Editing an antibody against a Rhodospirillum rubrum DUF3253 protein

The target is a DUF3253 domain-containing protein from Rhodospirillum rubrum: MPRPLPEARLVRETILDLCRAKGGGKTLCPTDIAKALVREGEDWHPYLAPVRREAFALAKAGEIGVFRKGKPIDPGAAHGVIRLGLPVAAPAEAAEGGEAP

The starting antibody Fv, numbered sequentially along each chain: VH: QVQLQQSGPELVKPGASVKISCKASGYDISESWMNWVKQRPGQGLEWIGRISLLLDIINYSEKFKGKATLTADKSSSTAYMHLSSLTSVDSAVYFCARVGSFGSPFSAMEYWGQGTSVTVSS VL: DILLTQSPAILSVSPGERVSLSCRASQSVTNYLHWYQQRTNGSPRPLIKYTSELLSGIPSRFSGSGSGTDFTLNINSVESEDIADYFCQQSRSLPLTFGAGTKLELK

Co-folded model of the target and the binder:
Amino acid sequence: MPRPLPEARLVRETILDLCRAKGGGKTLCPTDIAKALVREGEDWHPYLAPVRREAFALAKAGEIGVFRKGKPIDPGAAHGVIRLGLPVAAPAEAAEGGEAP
Amino acid sequence: QVQLQQSGPELVKPGASVKISCKASGYDISESWMNWVKQRPGQGLEWIGRISLLLDIINYSEKFKGKATLTADKSSSTAYMHLSSLTSVDSAVYFCARVGSFGSPFSAMEYWGQGTSVTVSS
Amino acid sequence: DILLTQSPAILSVSPGERVSLSCRASQSVTNYLHWYQQRTNGSPRPLIKYTSELLSGIPSRFSGSGSGTDFTLNINSVESEDIADYFCQQSRSLPLTFGAGTKLELK
Repeated sequence: MPRPLPEARLVRETILDLCRAKGGGKTLCPTDIAKALVREGEDWHPYLAPVRREAFALAKAGEIGVFRKGKPIDPGAAHGVIRLGLPVAAPAEAAEGGEAP
Repeated sequence: QVQLQQSGPELVKPGASVKISCKASGYDISESWMNWVKQRPGQGLEWIGRISLLLDIINYSEKFKGKATLTADKSSSTAYMHLSSLTSVDSAVYFCARVGSFGSPFSAMEYWGQGTSVTVSS
Repeated sequence: DILLTQSPAILSVSPGERVSLSCRASQSVTNYLHWYQQRTNGSPRPLIKYTSELLSGIPSRFSGSGSGTDFTLNINSVESEDIADYFCQQSRSLPLTFGAGTKLELK
């Protein structure tokens, strides 16, 4: 029997640990996180949805940043290809009442 | 299936440098994490650092920053650890150790090299 | 750094006895606690990952339990080949750390 998908807490901790290990100014894609969560021989594709969900939760809490084409984006508006990394200062336009963490 | 073969013993003088190799077979070195571990006689195991070519991440234990430099070469399937400015406390056996394929960097070190003895003597 | 304290430092037992080796972490490592065996002049051999998951090829007399800060490696019936040092290792936080080990010896 395949093992169950990891708990949300493990997914969040893995995202945080890998972003910290990568360092400021650098990013990872959700696939990198998914691959870090599987055991030998497991298919990592089912892990992408939990990774994206928990990444958005962390970004809303301000614990990581979500990026597209090297620029930070609002987690609530994220779609398509994204990257994850340590947070940067909120864009000036969004900082005073925007939805950005 | 996975095998890690380390370079042979080193006997060197204080102040010298050494570069230990760890040749991997049975897997793509870029798909897992390679750790390095120090063991002095009568002392336990000390984690030095780890490298992932896939993720472009290198982590060092703070104690080994400036002492150890980790690299890897995918084309030769070999990971390397360079140790600089050697002194007597650097005399130890050094192991390379890989976590499982596609394994979390948080998994156990499942495959170990045979160890490389480094002896620093005047 | 997360300190792992193993006890006892040395354990002398007779063949067939059940033994329990303790590993205590200075802060929670959740289940990111792994166990290794190292025989004289050998490389560490992984026994158990994630607290209780037995690795392939490891005899079923070995088992692990615990969570958070308190962990145990059990050997249900010690055999002469089990004479070795045993180390726990946490992977919850960097730097990765090892316990100082328990030396298992036969009487």

Nothing here is measured in a lab: the structures are computed, and so is every effect on binding.

Problem: Heavy-chain L55, in CDR-H2, rests against target D32 and makes a backbone hydrogen bond with target K22. What is the predicted binding consequence of L55F?

Solution: Decline. The variant has no reliable modelled pose, and the starting design remains the baseline. Phenylalanine is also hydrophobic, but its rigid ring may not fit where leucine does.

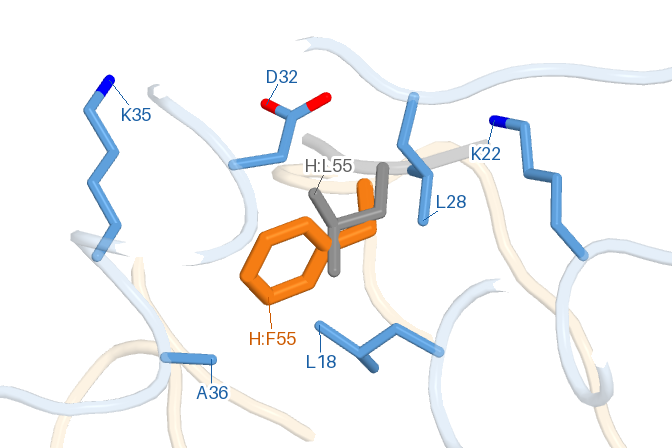
Heavy-chain L55F near target K22 and D32, with the old side chain gray, the new one orange and target residues blue. These views use one predicted model apiece and draw its polar contacts as dashes; the text goes by what most predictions agree on, which may be fewer bonds.

Problem: Light-chain Y32, in CDR-L1, packs against target L10. Is Y32F predicted to disrupt association with the target?

Solution: Yes, predicted association suffers, and the pose becomes uncertain. Only a hydroxyl is removed, which suggests that it matters, although the contact with L10 doesn't explain why.

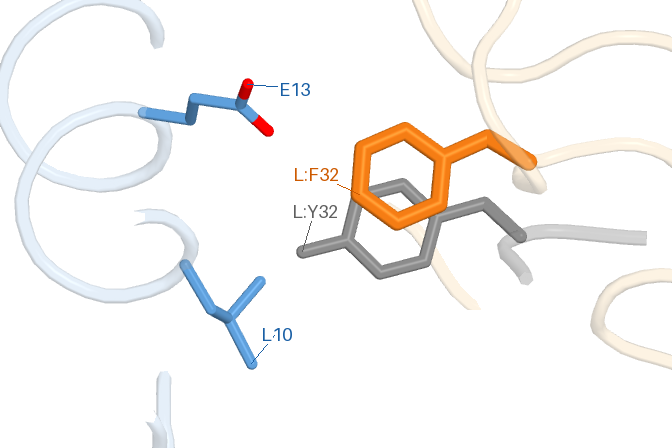
Light-chain Y32F with target L10 and E13.

Problem: Heavy-chain D56, in CDR-H2, only grazes target K22. Going by the prediction, would I regret ordering D56Q?

Solution: Not really; predicted binding is about the same. Glutamine still grazes K22, while the pose shifts and heavy-chain F102 picks up a contact with target R39. The negative charge seems dispensable, but the baseline keeps D56.

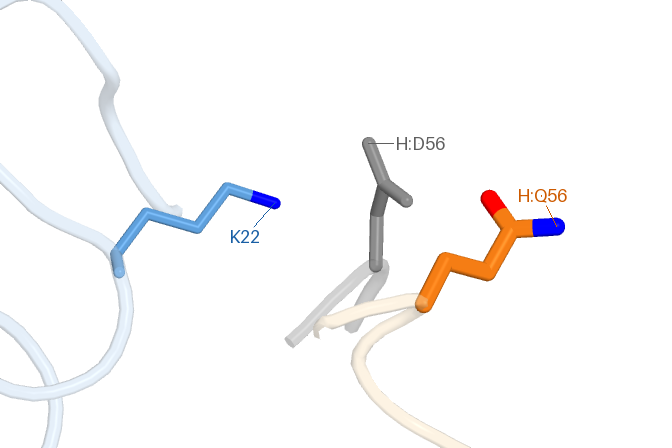
Heavy-chain D56Q beside target K22.

Problem: Heavy-chain I57, in CDR-H2, lies against target K22. In CDR-H3, S104 hydrogen-bonds to the backbone of target A36, and Y111 has no consistent target contact. Judge heavy-chain I57P+S104L+Y111L: does predicted binding drop?

Solution: Yes, it drops steeply, leaving no dependable pose. Proline could distort CDR-H2, and leucine at 104 has no hydroxyl to offer the target backbone. The edits arrive together, so none can be singled out.

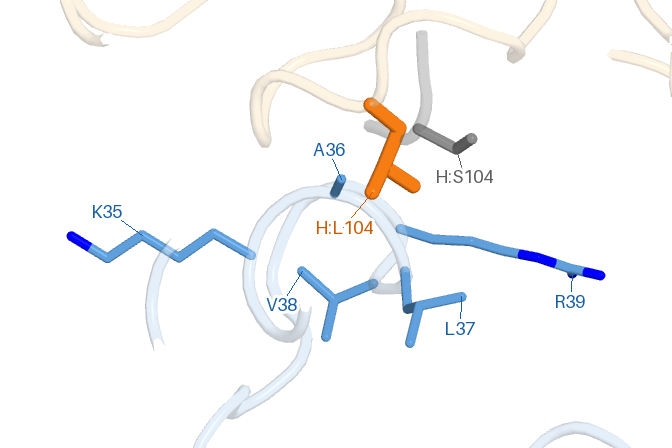
Heavy-chain S104L, laid onto the baseline's pose, with target K35 through R39.

Problem: Light-chain R92, in CDR-L3, forms a salt bridge with target E13. Is R92F predicted to be favourable or unfavourable for binding?

Solution: Unfavourable. The prediction no longer settles on a pose, and the baseline stands. An uncharged ring cannot pair with glutamate, so the missing salt bridge is a likely cause.

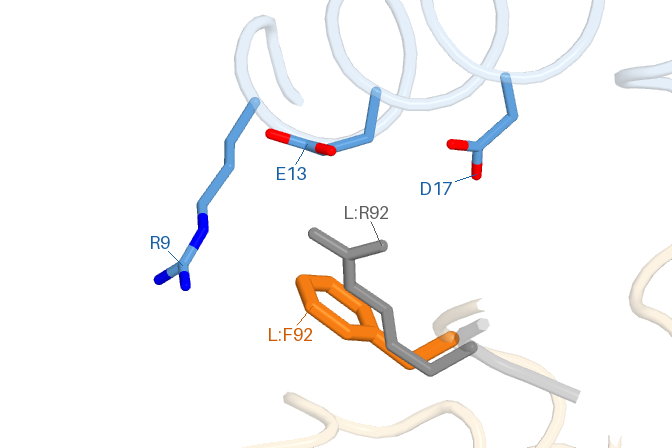
Light-chain R92F with target R9, E13 and D17.

Problem: Heavy-chain R98, at the base of CDR-H3, makes no lasting contact with the target. Assume R98L is introduced. Is binding predicted to drop?

Solution: Yes, it is predicted to drop, and the pose is in doubt. Target contacts don't explain this. Arginine here often supports the shape of CDR-H3, so the effect may be indirect.

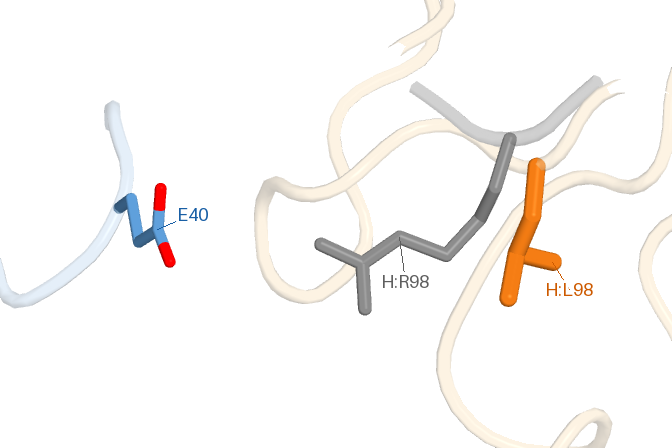
Heavy-chain R98L with target E40.

Problem: Heavy-chain N59, in CDR-H2, brushes target A21. In CDR-H3, S101 brushes target R39, and F106 packs against target T14 and D17. What verdict describes the predicted binding consequence of heavy-chain N59H+S101G+F106Y?

Solution: Improvement. The predicted gain is large, and this variant becomes the baseline. Y106 packs against target L10 and hydrogen-bonds to T14. H59 lightly touches target D17, L18 and A21, G101 skims target E40, and light-chain L94 gains packing against D17.

Tyrosine plausibly suits a helix face that mixes hydrophobic and polar groups, since it offers both a ring and a hydroxyl. Still, no variant separates the three edits, so the credit belongs to the set.

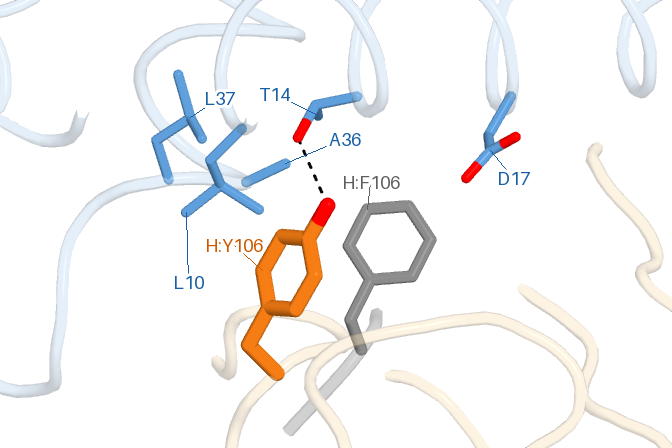
Heavy-chain F106Y among target L10, T14, D17, A36 and L37.

Problem: Light-chain N31, in CDR-L1, hydrogen-bonds to target R39. Does N31S disrupt the modelled association?

Solution: No, it promotes the modelled association, and S31 joins the baseline. Serine keeps the hydrogen bond to R39. A shorter side chain may accommodate the arginine more easily, but the contacts alone don't account for the gain.

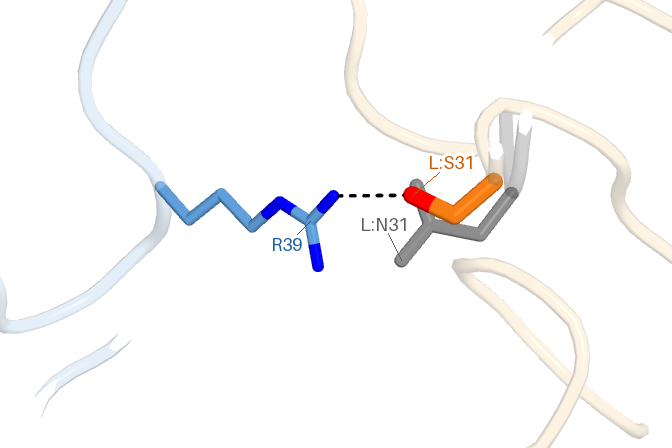
Light-chain N31S beside target R39.

Problem: Heavy-chain V99, in CDR-H3, has no regular contact with the target. Is V99I an order I'd regret, as far as predicted binding goes?

Solution: Probably; predicted binding gets much worse, so V99 stays. Isoleucine makes no regular target contact either, leaving the loss unexplained at the interface. Perhaps the extra carbon crowds the base of the loop.

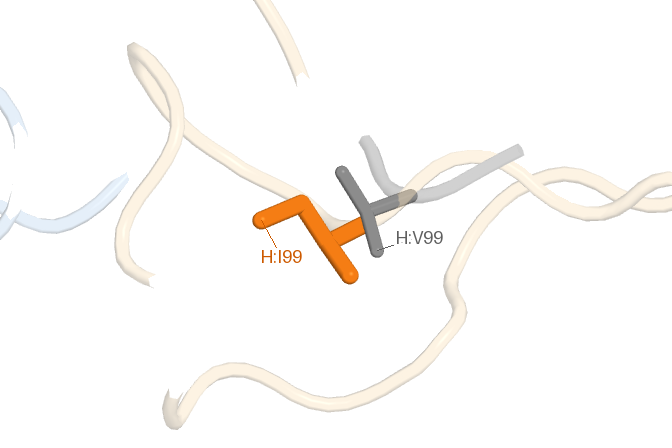
Heavy-chain V99I, with no target residue close enough to be drawn.

Problem: In CDR-H3, heavy-chain F102 now only grazes target K35, S104 hydrogen-bonds to the backbone of target A36 and V38, and S107 just reaches target E40. Judge heavy-chain F102V+S104E+S107W: does predicted binding drop?

Solution: Yes, it drops sharply, and no trustworthy pose emerges. Glutamate cannot donate a hydrogen bond as serine does, and tryptophan adds considerable bulk. Either could disturb the loop, as could losing the phenylalanine ring; their shares are unknown.

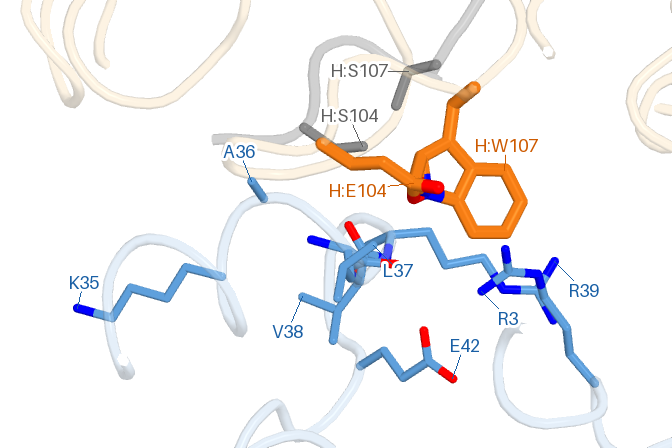
Heavy-chain S104E+S107W with nearby target residues, including K35 through R39.

Problem: Light-chain Y32 still lies against target L10. State whether Y32K is favourable or unfavourable for predicted binding.

Solution: Unfavourable, and strongly so, with no convincing pose. Lysine removes the ring and brings a positive charge near target R3 and R39. Since phenylalanine also loses ground, the site seems to prefer the whole tyrosine, hydroxyl included.

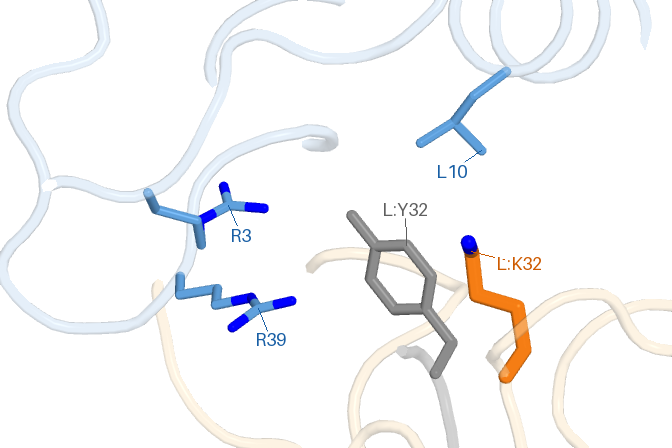
Light-chain Y32K with target R3, L10 and R39.

Problem: Light-chain E53, in CDR-L2, makes a salt bridge with target R39. Suppose E53Y is introduced. Is binding predicted to drop?

Solution: Yes, it is predicted to drop a long way, and the pose becomes unreliable. Tyrosine can stack against arginine but cannot balance its charge, which is probably what E53 contributes. The baseline is unchanged.

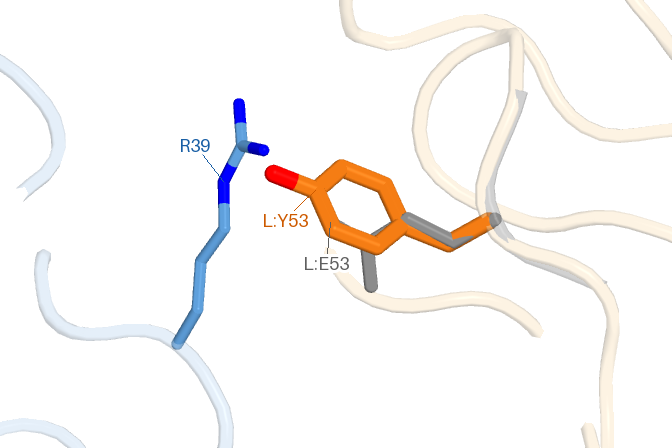
Light-chain E53Y, laid onto the baseline's pose, beside target R39.

Problem: Heavy-chain P105, in CDR-H3, sits against target A36. Describe the predicted binding consequence of P105I.

Solution: Improvement. I105 enters the baseline. It keeps the packing against A36 and adds a backbone-to-backbone hydrogen bond with that residue, while heavy-chain Y106 gains contact with target L37. Proline has no backbone NH to donate, so isoleucine likely helps by supplying one while remaining hydrophobic.

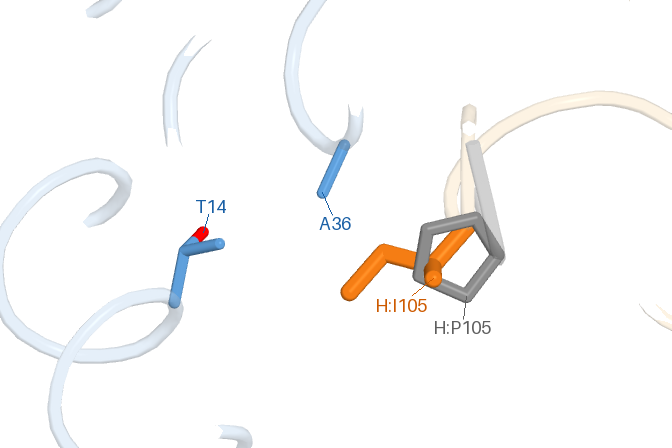
Heavy-chain P105I with target T14 and A36.

Problem: Heavy-chain S104 now makes a backbone-to-backbone hydrogen bond with target K35 and also bonds to the backbone of target V38. Is S104G expected to disrupt association?

Solution: No, predicted association is essentially unaffected, and the baseline keeps serine. Glycine loses the K35 bond but bonds to V38 through its own backbone. Light-chain Y50 gains packing against target E40, while heavy-chain I57 loses it against target A21. The hydroxyl appears optional here, perhaps because a small residue can lie close enough for its backbone to do the work.

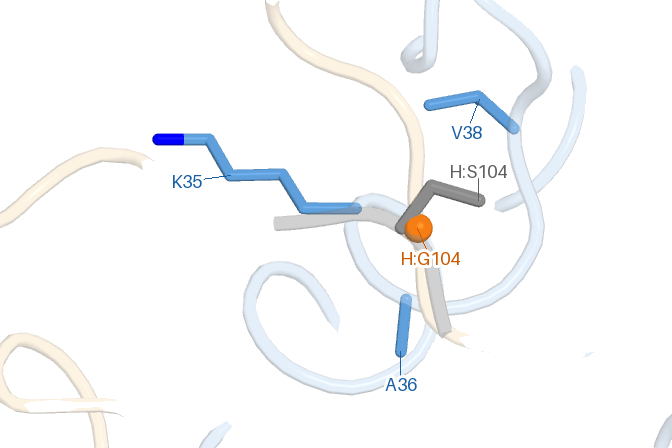
Heavy-chain S104G with target K35, A36 and V38.

Problem: Light-chain R92 pairs with target E13 and packs against target L10, while sitting near the like charge of target R9. On predicted binding, would I regret ordering R92S?

Solution: Probably; predicted binding gets worse, so R92 stays. Serine makes only glancing contact with all three residues. Any relief from repulsion with R9 seems outweighed by the lost salt bridge and packing. Phenylalanine also fares worse here, consistent with a preference for positive charge.

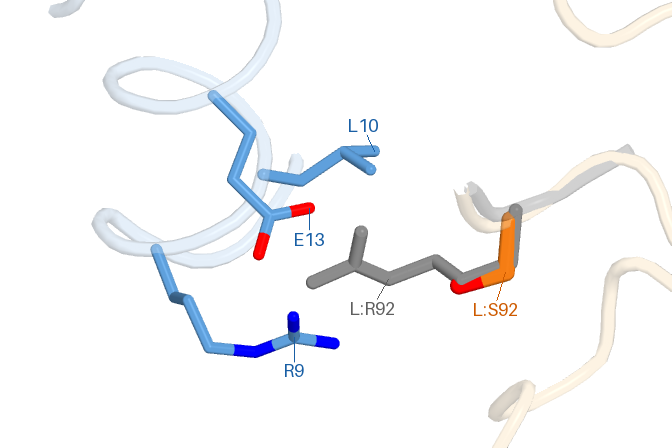
Light-chain R92S with target R9, L10 and E13.

The best design overall carries heavy-chain N59H+S101G+P105I+F106Y and light-chain N31S. Its predicted binding is far better than the start's, and its modelled interface is confident.

Its sequence: VH: QVQLQQSGPELVKPGASVKISCKASGYDISESWMNWVKQRPGQGLEWIGRISLLLDIIHYSEKFKGKATLTADKSSSTAYMHLSSLTSVDSAVYFCARVGGFGSIYSAMEYWGQGTSVTVSS VL: DILLTQSPAILSVSPGERVSLSCRASQSVTSYLHWYQQRTNGSPRPLIKYTSELLSGIPSRFSGSGSGTDFTLNINSVESEDIADYFCQQSRSLPLTFGAGTKLELK

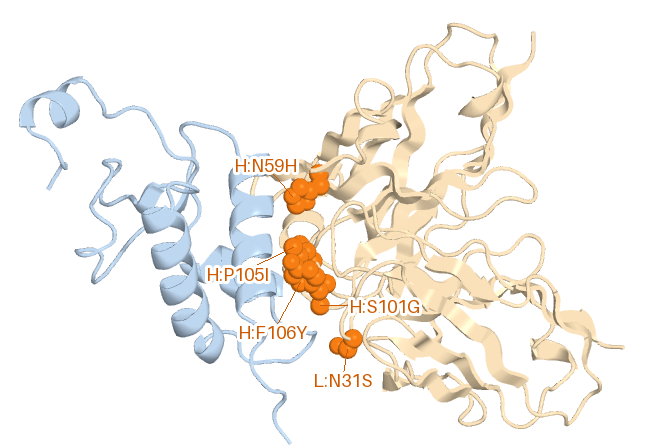
The final complex, with the target pale blue, the binder pale orange and side chains that differ from the start as orange spheres.

So what does this target want? The predictions favour a CDR-H3 that hydrogen-bonds to the target backbone at K35, A36 and V38. That means a small residue at heavy-chain 104 and a hydrophobic one with a backbone NH at 105. Heavy-chain Y106 packs against target L10, T14 and L37 and hydrogen-bonds to T14. Nearby, heavy-chain W33 and I57 cover target L18, L55 meets target K22 and D32, and H59 now bonds to the backbone of target D17, though H59 and Y106 are only tested as part of a set.

On the light chain, the predictions favour complementary charges, with R92 against target E13 and E53 against target R39. Framework K49 also pairs with target E40, but is untested. A small polar side chain at light-chain 31 suits R39, and tyrosine at 32 suits L10.

They argue against giving up the R92 or E53 salt bridges, replacing light-chain Y32, putting a ring at heavy-chain 55, or disturbing heavy-chain R98 and V99, which appear to matter even without steady contact with the target.